# A nanobody against a Sphingomonadales phosphatase

The target is a phosphatase from Sphingomonadales, possibly a single domain of it: MDGPDPRGIHAWQRIDESMTTSGSLVDADLEEVAALGTRHVIDLAPRQHELSLKDEGEKLKLLGIGYTLIEVPFNKPTEQHYLCFVAALEQAPRPVHLHCVYNFRVSAFLYRYHIECGMDAREAHAIMREHWSPENSDHPAAQPWKAFIERTSQAHQLRSTG

The starting nanobody, numbered sequentially along its chain: QVQLVESGGGLVQAGGSLRLSCTASGRTFSLIIVAWFRQAPGKERDRVSAIELYDGYTWYHDSVKGRFTISRDNAKNTVYLQMNSLKPEDTAVYYCAAQDYYSGSASRSYDYWGQGTQVTVSS

Every structure here is computed, and every gain, loss or tie is an estimate rather than a measurement.

## CDR2 and the target's His49–Leu51 loop

The first variant puts leucine in place of Tyr54, in the nanobody's CDR2, and comes out behind in the prediction. The tyrosine lies against the target's His49, Glu50 and Leu51, whereas the leucine variant cannot be placed reliably. The broad ring may help steady this arrangement, so the starting design remains the template for further substitutions.

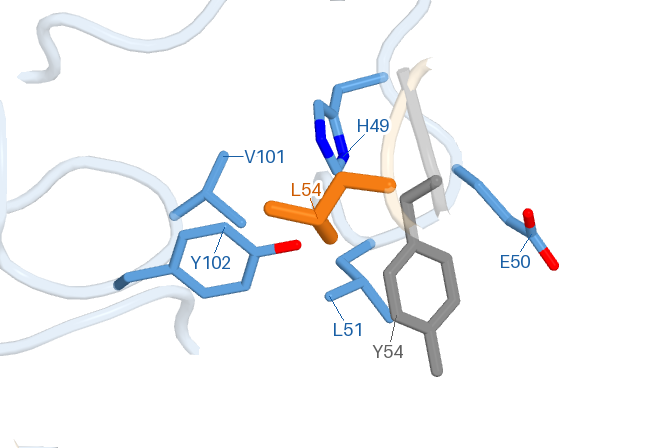
Leucine in place of Tyr54, overlaid on the starting pose near target His49, Glu50 and Leu51, with the old side chain gray, the new one orange and target residues blue. Throughout, dashed lines are the polar contacts of just the one model drawn; the discussion ignores those that don't recur across predictions.

Next, leucine in place of Tyr54 is combined with glutamate in place of Asp55 and, in CDR3, glycine in place of Ser107 and serine in place of Arg108. This variant is predicted to bind much more tightly and becomes the template.

Leu54 now nestles against the target's Leu51, Val101 and Tyr102, a hydrophobic patch suited to its branched side chain. Where Asp55 hydrogen-bonded to target His49, the longer Glu55 lies along His49 and Val101 and forms a salt bridge with Arg105. The binder's Tyr57 also gains a hydrogen bond to the target's Phe74 backbone. In CDR3, position 107 stays peripheral, and position 108 gives up a backbone hydrogen bond to target Asn136 and a salt bridge to Asp138. No single substitution can take the credit, but the leucine's effect evidently depends on its company.

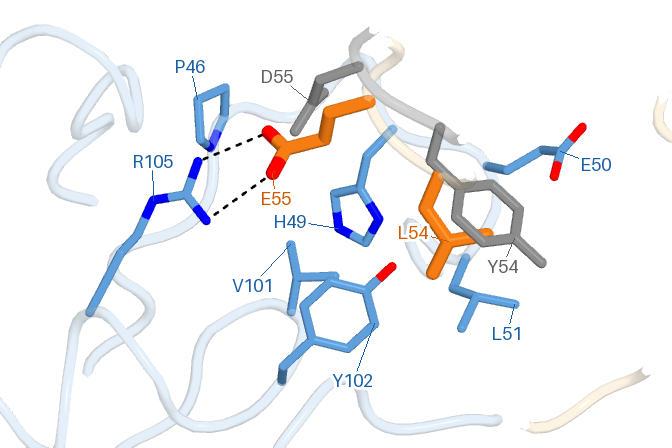
Leucine in place of Tyr54 and glutamate in place of Asp55, with target His49, Leu51, Val101, Tyr102 and Arg105.

## The surface around target Tyr102 and His10

With leucine in place of Ile32, in CDR1, the prediction is essentially level. Isoleucine touches the target's Tyr102 and Phe104, while leucine makes no lasting contact. Elsewhere, the binder's Ser30 and Leu31 pick up target Glu50 and Leu51, but its Arg47 loses a salt bridge to Asp138. Gains and losses may cancel, and the template keeps Ile32.

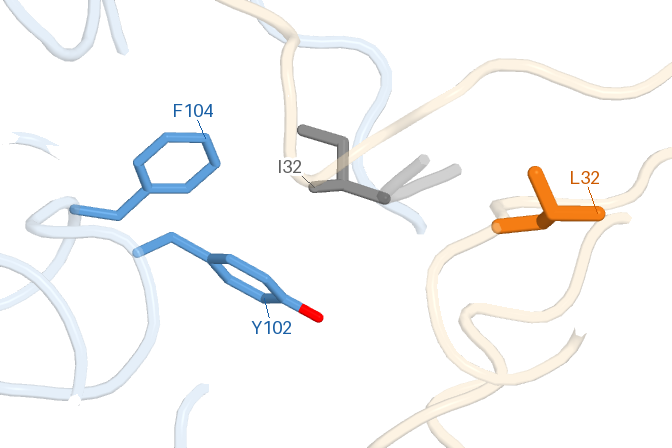
Leucine in place of Ile32, beside target Tyr102 and Phe104.

Another variant has methionine in place of Ile32, tyrosine in place of Leu54, asparagine in place of Glu55 and serine in place of Gly107. It comes out far behind in the prediction, with no dependable binding geometry. Neutral asparagine cannot keep the salt bridge to target Arg105, and both hydrophobic side chains facing target Tyr102 are altered, so the blame cannot be assigned.

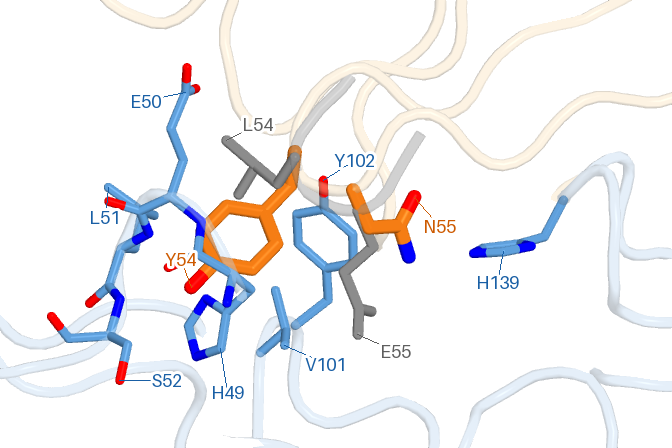
Tyrosine in place of Leu54 and asparagine in place of Glu55, overlaid on the template's pose near target His49, Leu51, Val101 and Tyr102.

Combining valine in place of Leu53, aspartate in place of Glu55, arginine in place of Tyr101 and valine in place of Ala106 gives a nanobody predicted to bind more weakly. Position 53 goes from slight contact to none that persists, and Arg101 meets the same target residues as the tyrosine, His10 and Tyr102. Asp55 trades the Arg105 salt bridge for a hydrogen bond to target His49. Val106 touches target Phe104 but loses alanine's contact with Trp132 and its backbone bond to Ser133. Any of these changes could contribute, and none is kept.

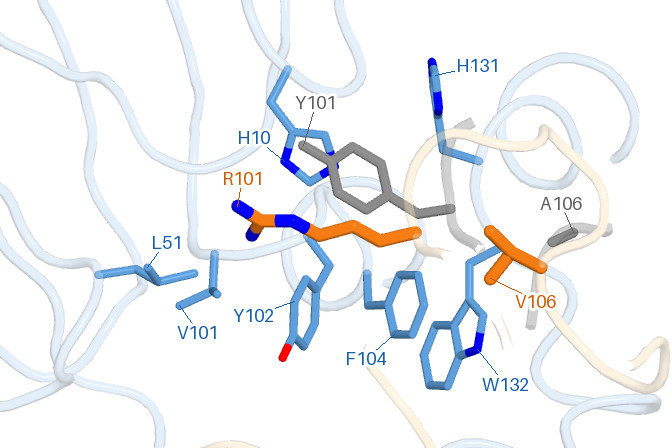
Arginine in place of Tyr101 and valine in place of Ala106, with target His10, Tyr102, Phe104 and Trp132.

Aspartate in place of the binder's own Tyr102, in CDR3, comes out ahead in the prediction and enters the template. The tyrosine only grazes target His10, and the aspartate has no persistent partner, so the contacts do not explain the gain. An aromatic ring is apparently dispensable here.

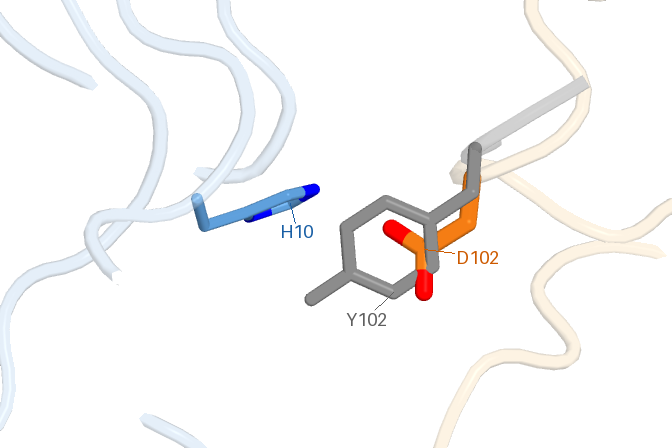
Aspartate in place of the binder's Tyr102, near target His10.

The next variant carries tryptophan in place of Glu55, tyrosine in place of Thr58, glycine in place of Tyr101 and threonine in place of Gly107. It is predicted to bind much more weakly and finds no convincing position on the target. In the template, Glu55 pairs with target Arg105, Thr58 brushes Pro140, Tyr101 rests against His10 and Tyr102, and Gly107 makes a backbone hydrogen bond with Asp138. Lost charge, a lost ring and added bulk are all plausible causes, and the template stands.

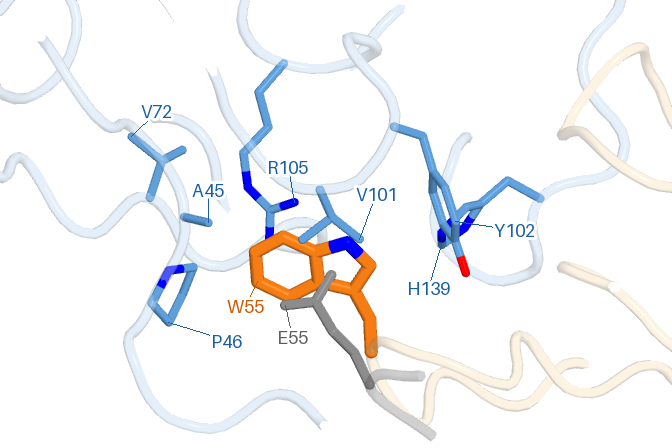
Tryptophan in place of Glu55, overlaid on the template's pose near target Pro46, Val101, Tyr102 and Arg105.

## CDR2 between target Phe74 and His139

Leucine in place of Tyr57 falls far behind in the prediction. The tyrosine spans two target loops, touching Phe74 and Asn75 on one and His139 and Ala141 on the other, and it hydrogen-bonds to the Phe74 backbone. Leucine keeps only the contacts with Phe74 and Asn75. It seems too short to bridge the loops, and its side chain cannot hydrogen-bond.

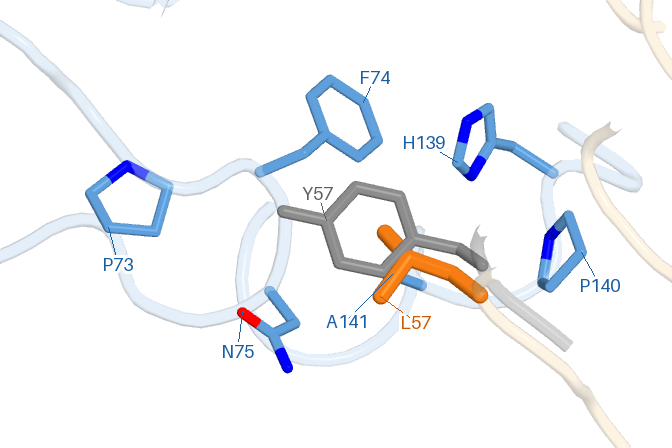
Leucine in place of Tyr57, among target Phe74, Asn75, His139 and Ala141.

With phenylalanine in place of Tyr57, the nanobody is predicted to bind more weakly. The ring touches the same target residues as before, but the hydrogen bond to the Phe74 backbone is gone. Since phenylalanine lacks only the hydroxyl, this suggests that the bond adds something beyond the ring's fit.

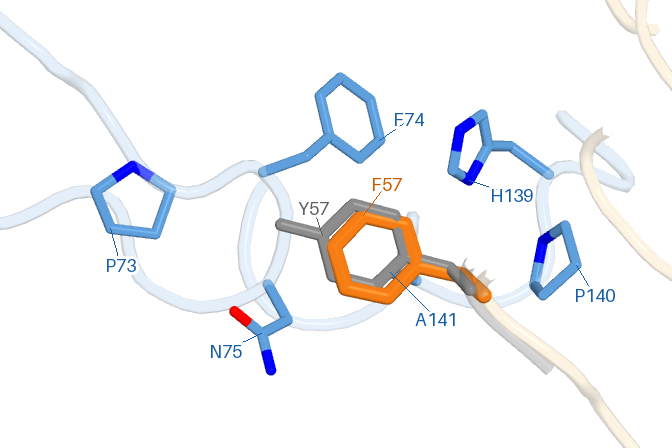
Phenylalanine in place of Tyr57, with target Phe74, Asn75, His139 and Ala141.

Valine in place of Tyr57 comes out far behind in the prediction, and the complex can no longer be modelled with confidence. Shorter still than leucine, valine probably supplies neither the reach nor the polar tip this site favors. Tyr57 stays in the template.

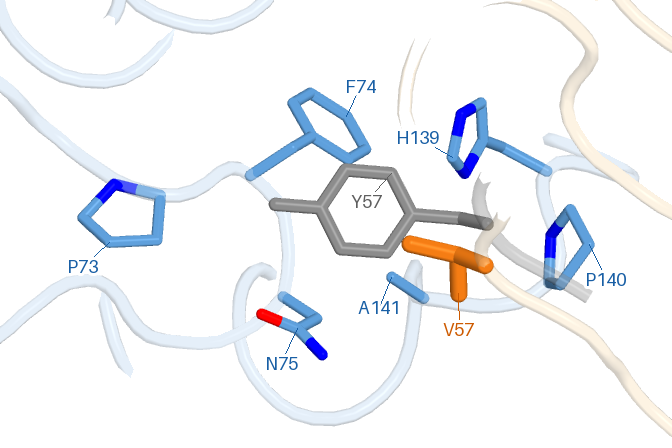
Valine in place of Tyr57, near target Phe74, Asn75, His139 and Ala141.

## CDR3 along the target's Ser133–Asp138 stretch

A variant with glycine in place of Ser105 is predicted to bind more tightly and takes over as the template. The serine has no stable contact, whereas the glycine forms a backbone-to-backbone hydrogen bond with target Ser133. Nearby, the binder's Ser108 gains a backbone bond to target Asn136 and a contact with Asp138, while Gly107 loses its bond to Asp138. Glycine allows backbone angles that other residues disfavor, which may let CDR3 settle more comfortably along the target.

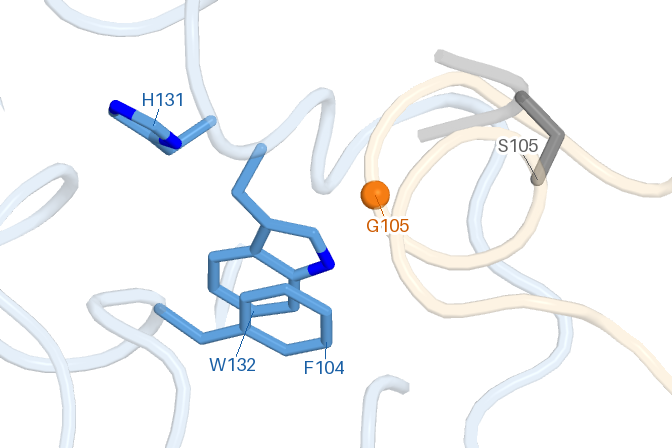
Glycine in place of Ser105, with the earlier binder overlaid on the new pose near target Phe104, His131 and Trp132.

## Where CDR1 and CDR2 meet the target

Valine in place of Ile32 comes out behind in the prediction. One carbon smaller, it keeps the contact with target Tyr102 but loses Phe104. Leucine loses both contacts without a net penalty, though it comes with new contacts elsewhere, and valine shows no such compensation.

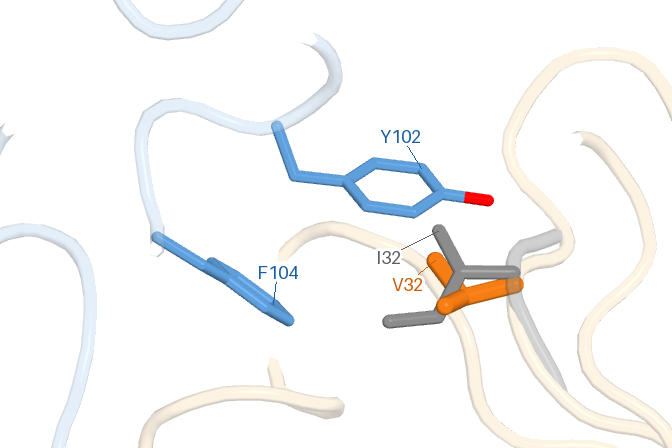
Valine in place of Ile32, beside target Tyr102 and Phe104.

With isoleucine in place of Glu55, binding is predicted to be much weaker, and no trustworthy pose emerges. Glutamate lies against target His49 and Val101 while pairing its charge with Arg105. Isoleucine offers hydrophobic surface but no partner for the arginine. This single substitution shows that position 55 matters, probably through its charge and reach.

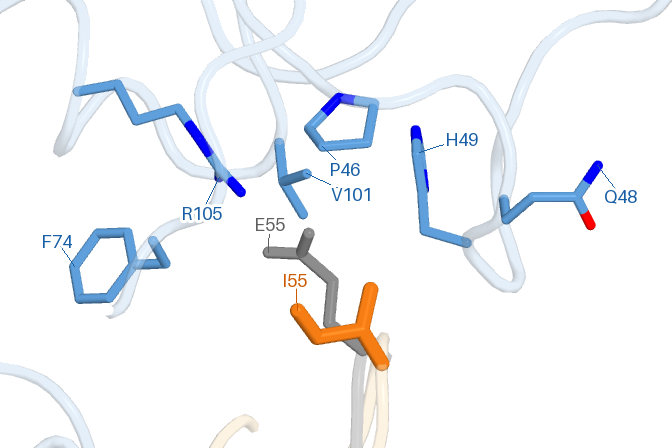
Isoleucine in place of Glu55, overlaid on the template's pose near target His49, Val101 and Arg105.

Glycine in place of Ile33, in CDR1, also lands far behind in the prediction, leaving the nanobody's placement uncertain. The isoleucine sits against target His139 and Pro140. Removing its side chain probably leaves a hollow there and may loosen the binder's loop as well.

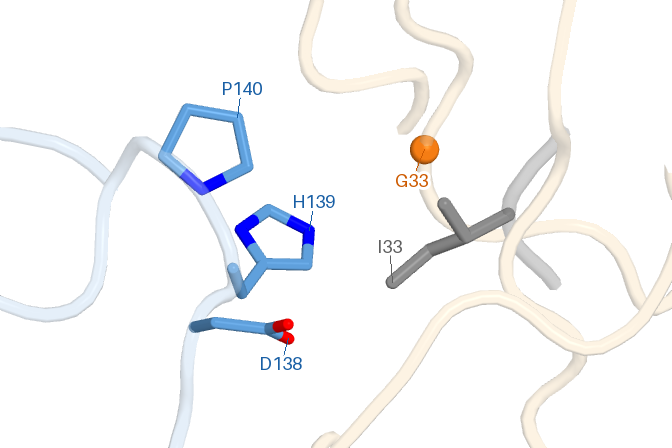
Glycine in place of Ile33, near target Asp138, His139 and Pro140.

Phenylalanine in place of Tyr57, now on the template containing Gly105, is predicted to bind much more weakly. Again the ring keeps its neighbors and the bond to the target's Phe74 backbone disappears. The binder's Ser108 also loses contact with target Asp138. The penalty differs in size between templates, but both comparisons favor the hydroxyl.

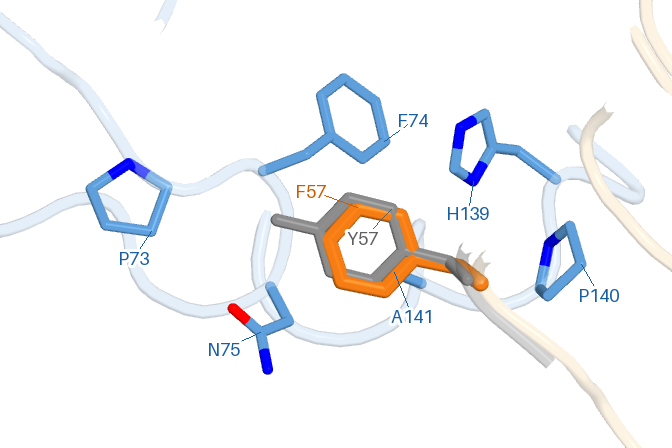
Phenylalanine in place of Tyr57 on the Gly105 template, with target Phe74, Asn75, His139 and Ala141.

Restoring tyrosine in place of Leu54 puts the variant behind in the prediction. Leucine touches target Leu51, Val101 and Tyr102, and its backbone hydrogen-bonds with that of Glu50. Tyrosine returns to His49, Glu50 and Leu51, giving up that bond and the contacts with Val101 and Tyr102. The binder's Tyr57 also loses target His139, and Ser108 loses Asp138. Leucine is therefore favored in this setting, although the starting design favors tyrosine. The neighboring Glu55 may account for the difference, but that is not tested separately.

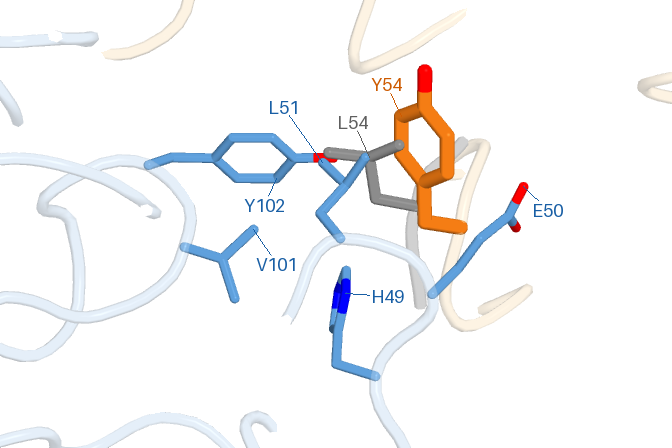
Tyrosine in place of Leu54, with target His49, Glu50, Leu51, Val101 and Tyr102.

Tryptophan in place of Tyr57 is predicted to bind far more weakly. The larger ring touches target Asn75, His139, Pro140 and Ala141, but loses both the contact and the hydrogen bond with Phe74. In CDR3, Gly107 regains a backbone bond to target Asp138 as Ser108 loses touch with it. Tyrosine's particular shape and hydroxyl appear to count for more than aromatic size.

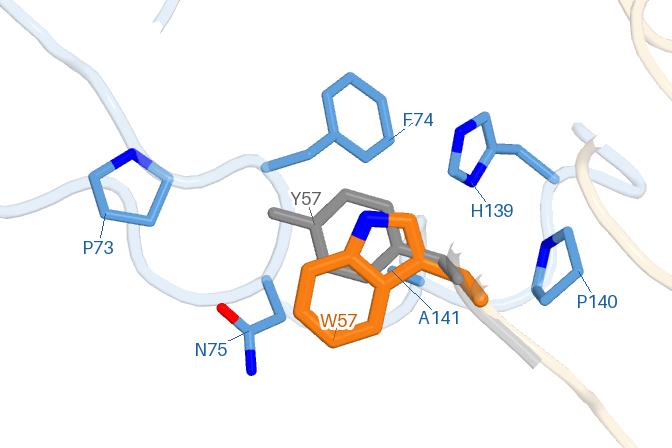
Tryptophan in place of Tyr57, among target Phe74, Asn75, His139, Pro140 and Ala141.

## The contacts around target Asp138

Histidine in place of Tyr110, in CDR3, comes out behind in the prediction. Both rings touch target Asp138, but only tyrosine hydrogen-bonds to it, and with histidine the binder's Arg47 and Ser108 also lose close contact with that aspartate. The shorter side chain probably cannot position a donor as well.

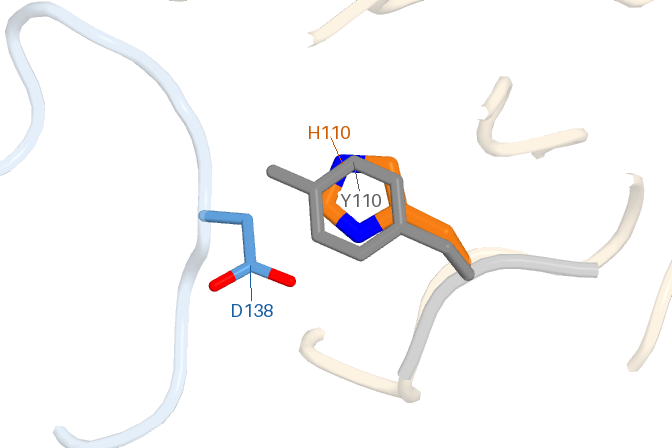
Histidine in place of Tyr110, beside target Asp138.

## What the predictions favor on this phosphatase

The best design overall is the template carrying Leu54, Glu55, Asp102, Gly105, Gly107 and Ser108. It has a confidently modelled interface and is predicted to bind much more tightly than the starting nanobody.

Its sequence: QVQLVESGGGLVQAGGSLRLSCTASGRTFSLIIVAWFRQAPGKERDRVSAIELLEGYTWYHDSVKGRFTISRDNAKNTVYLQMNSLKPEDTAVYYCAAQDYDSGGAGSSYDYWGQGTQVTVSS

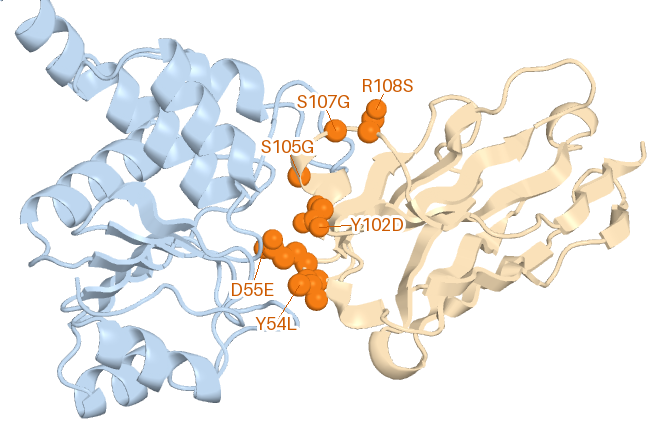
The final complex, with the target pale blue, the nanobody pale orange and the side chains that differ from the start as orange spheres.

In CDR2, the predictions favor tyrosine at position 57, bridging the target's Phe74 and His139 loops and hydrogen-bonding to the Phe74 backbone. They favor glutamate at 55, opposite target Arg105, and in that setting leucine at 54 against target Leu51, Val101 and Tyr102. In CDR1, hydrophobic side chains suit the surface: Ile33 against target His139 and Pro140, and Ile32 against Tyr102 and Phe104, with leucine an even trade at 32.

In CDR3, they favor glycine at 105 for backbone pairing with target Ser133, tyrosine at 110 as a hydrogen-bond donor to Asp138, and aspartate over tyrosine at 102. The binder's Arg47 forms a salt bridge with target Asp138, Glu52 hydrogen-bonds to Tyr102, Trp59 rests on Pro140, and Tyr101 reaches from His10 to His131, though none of these is varied on its own.

The predictions argue against shrinking Ile32 or Ile33, making position 55 hydrophobic, or replacing Tyr57 or Tyr110 with side chains that lose their hydrogen bonds, even when the newcomer is aromatic too.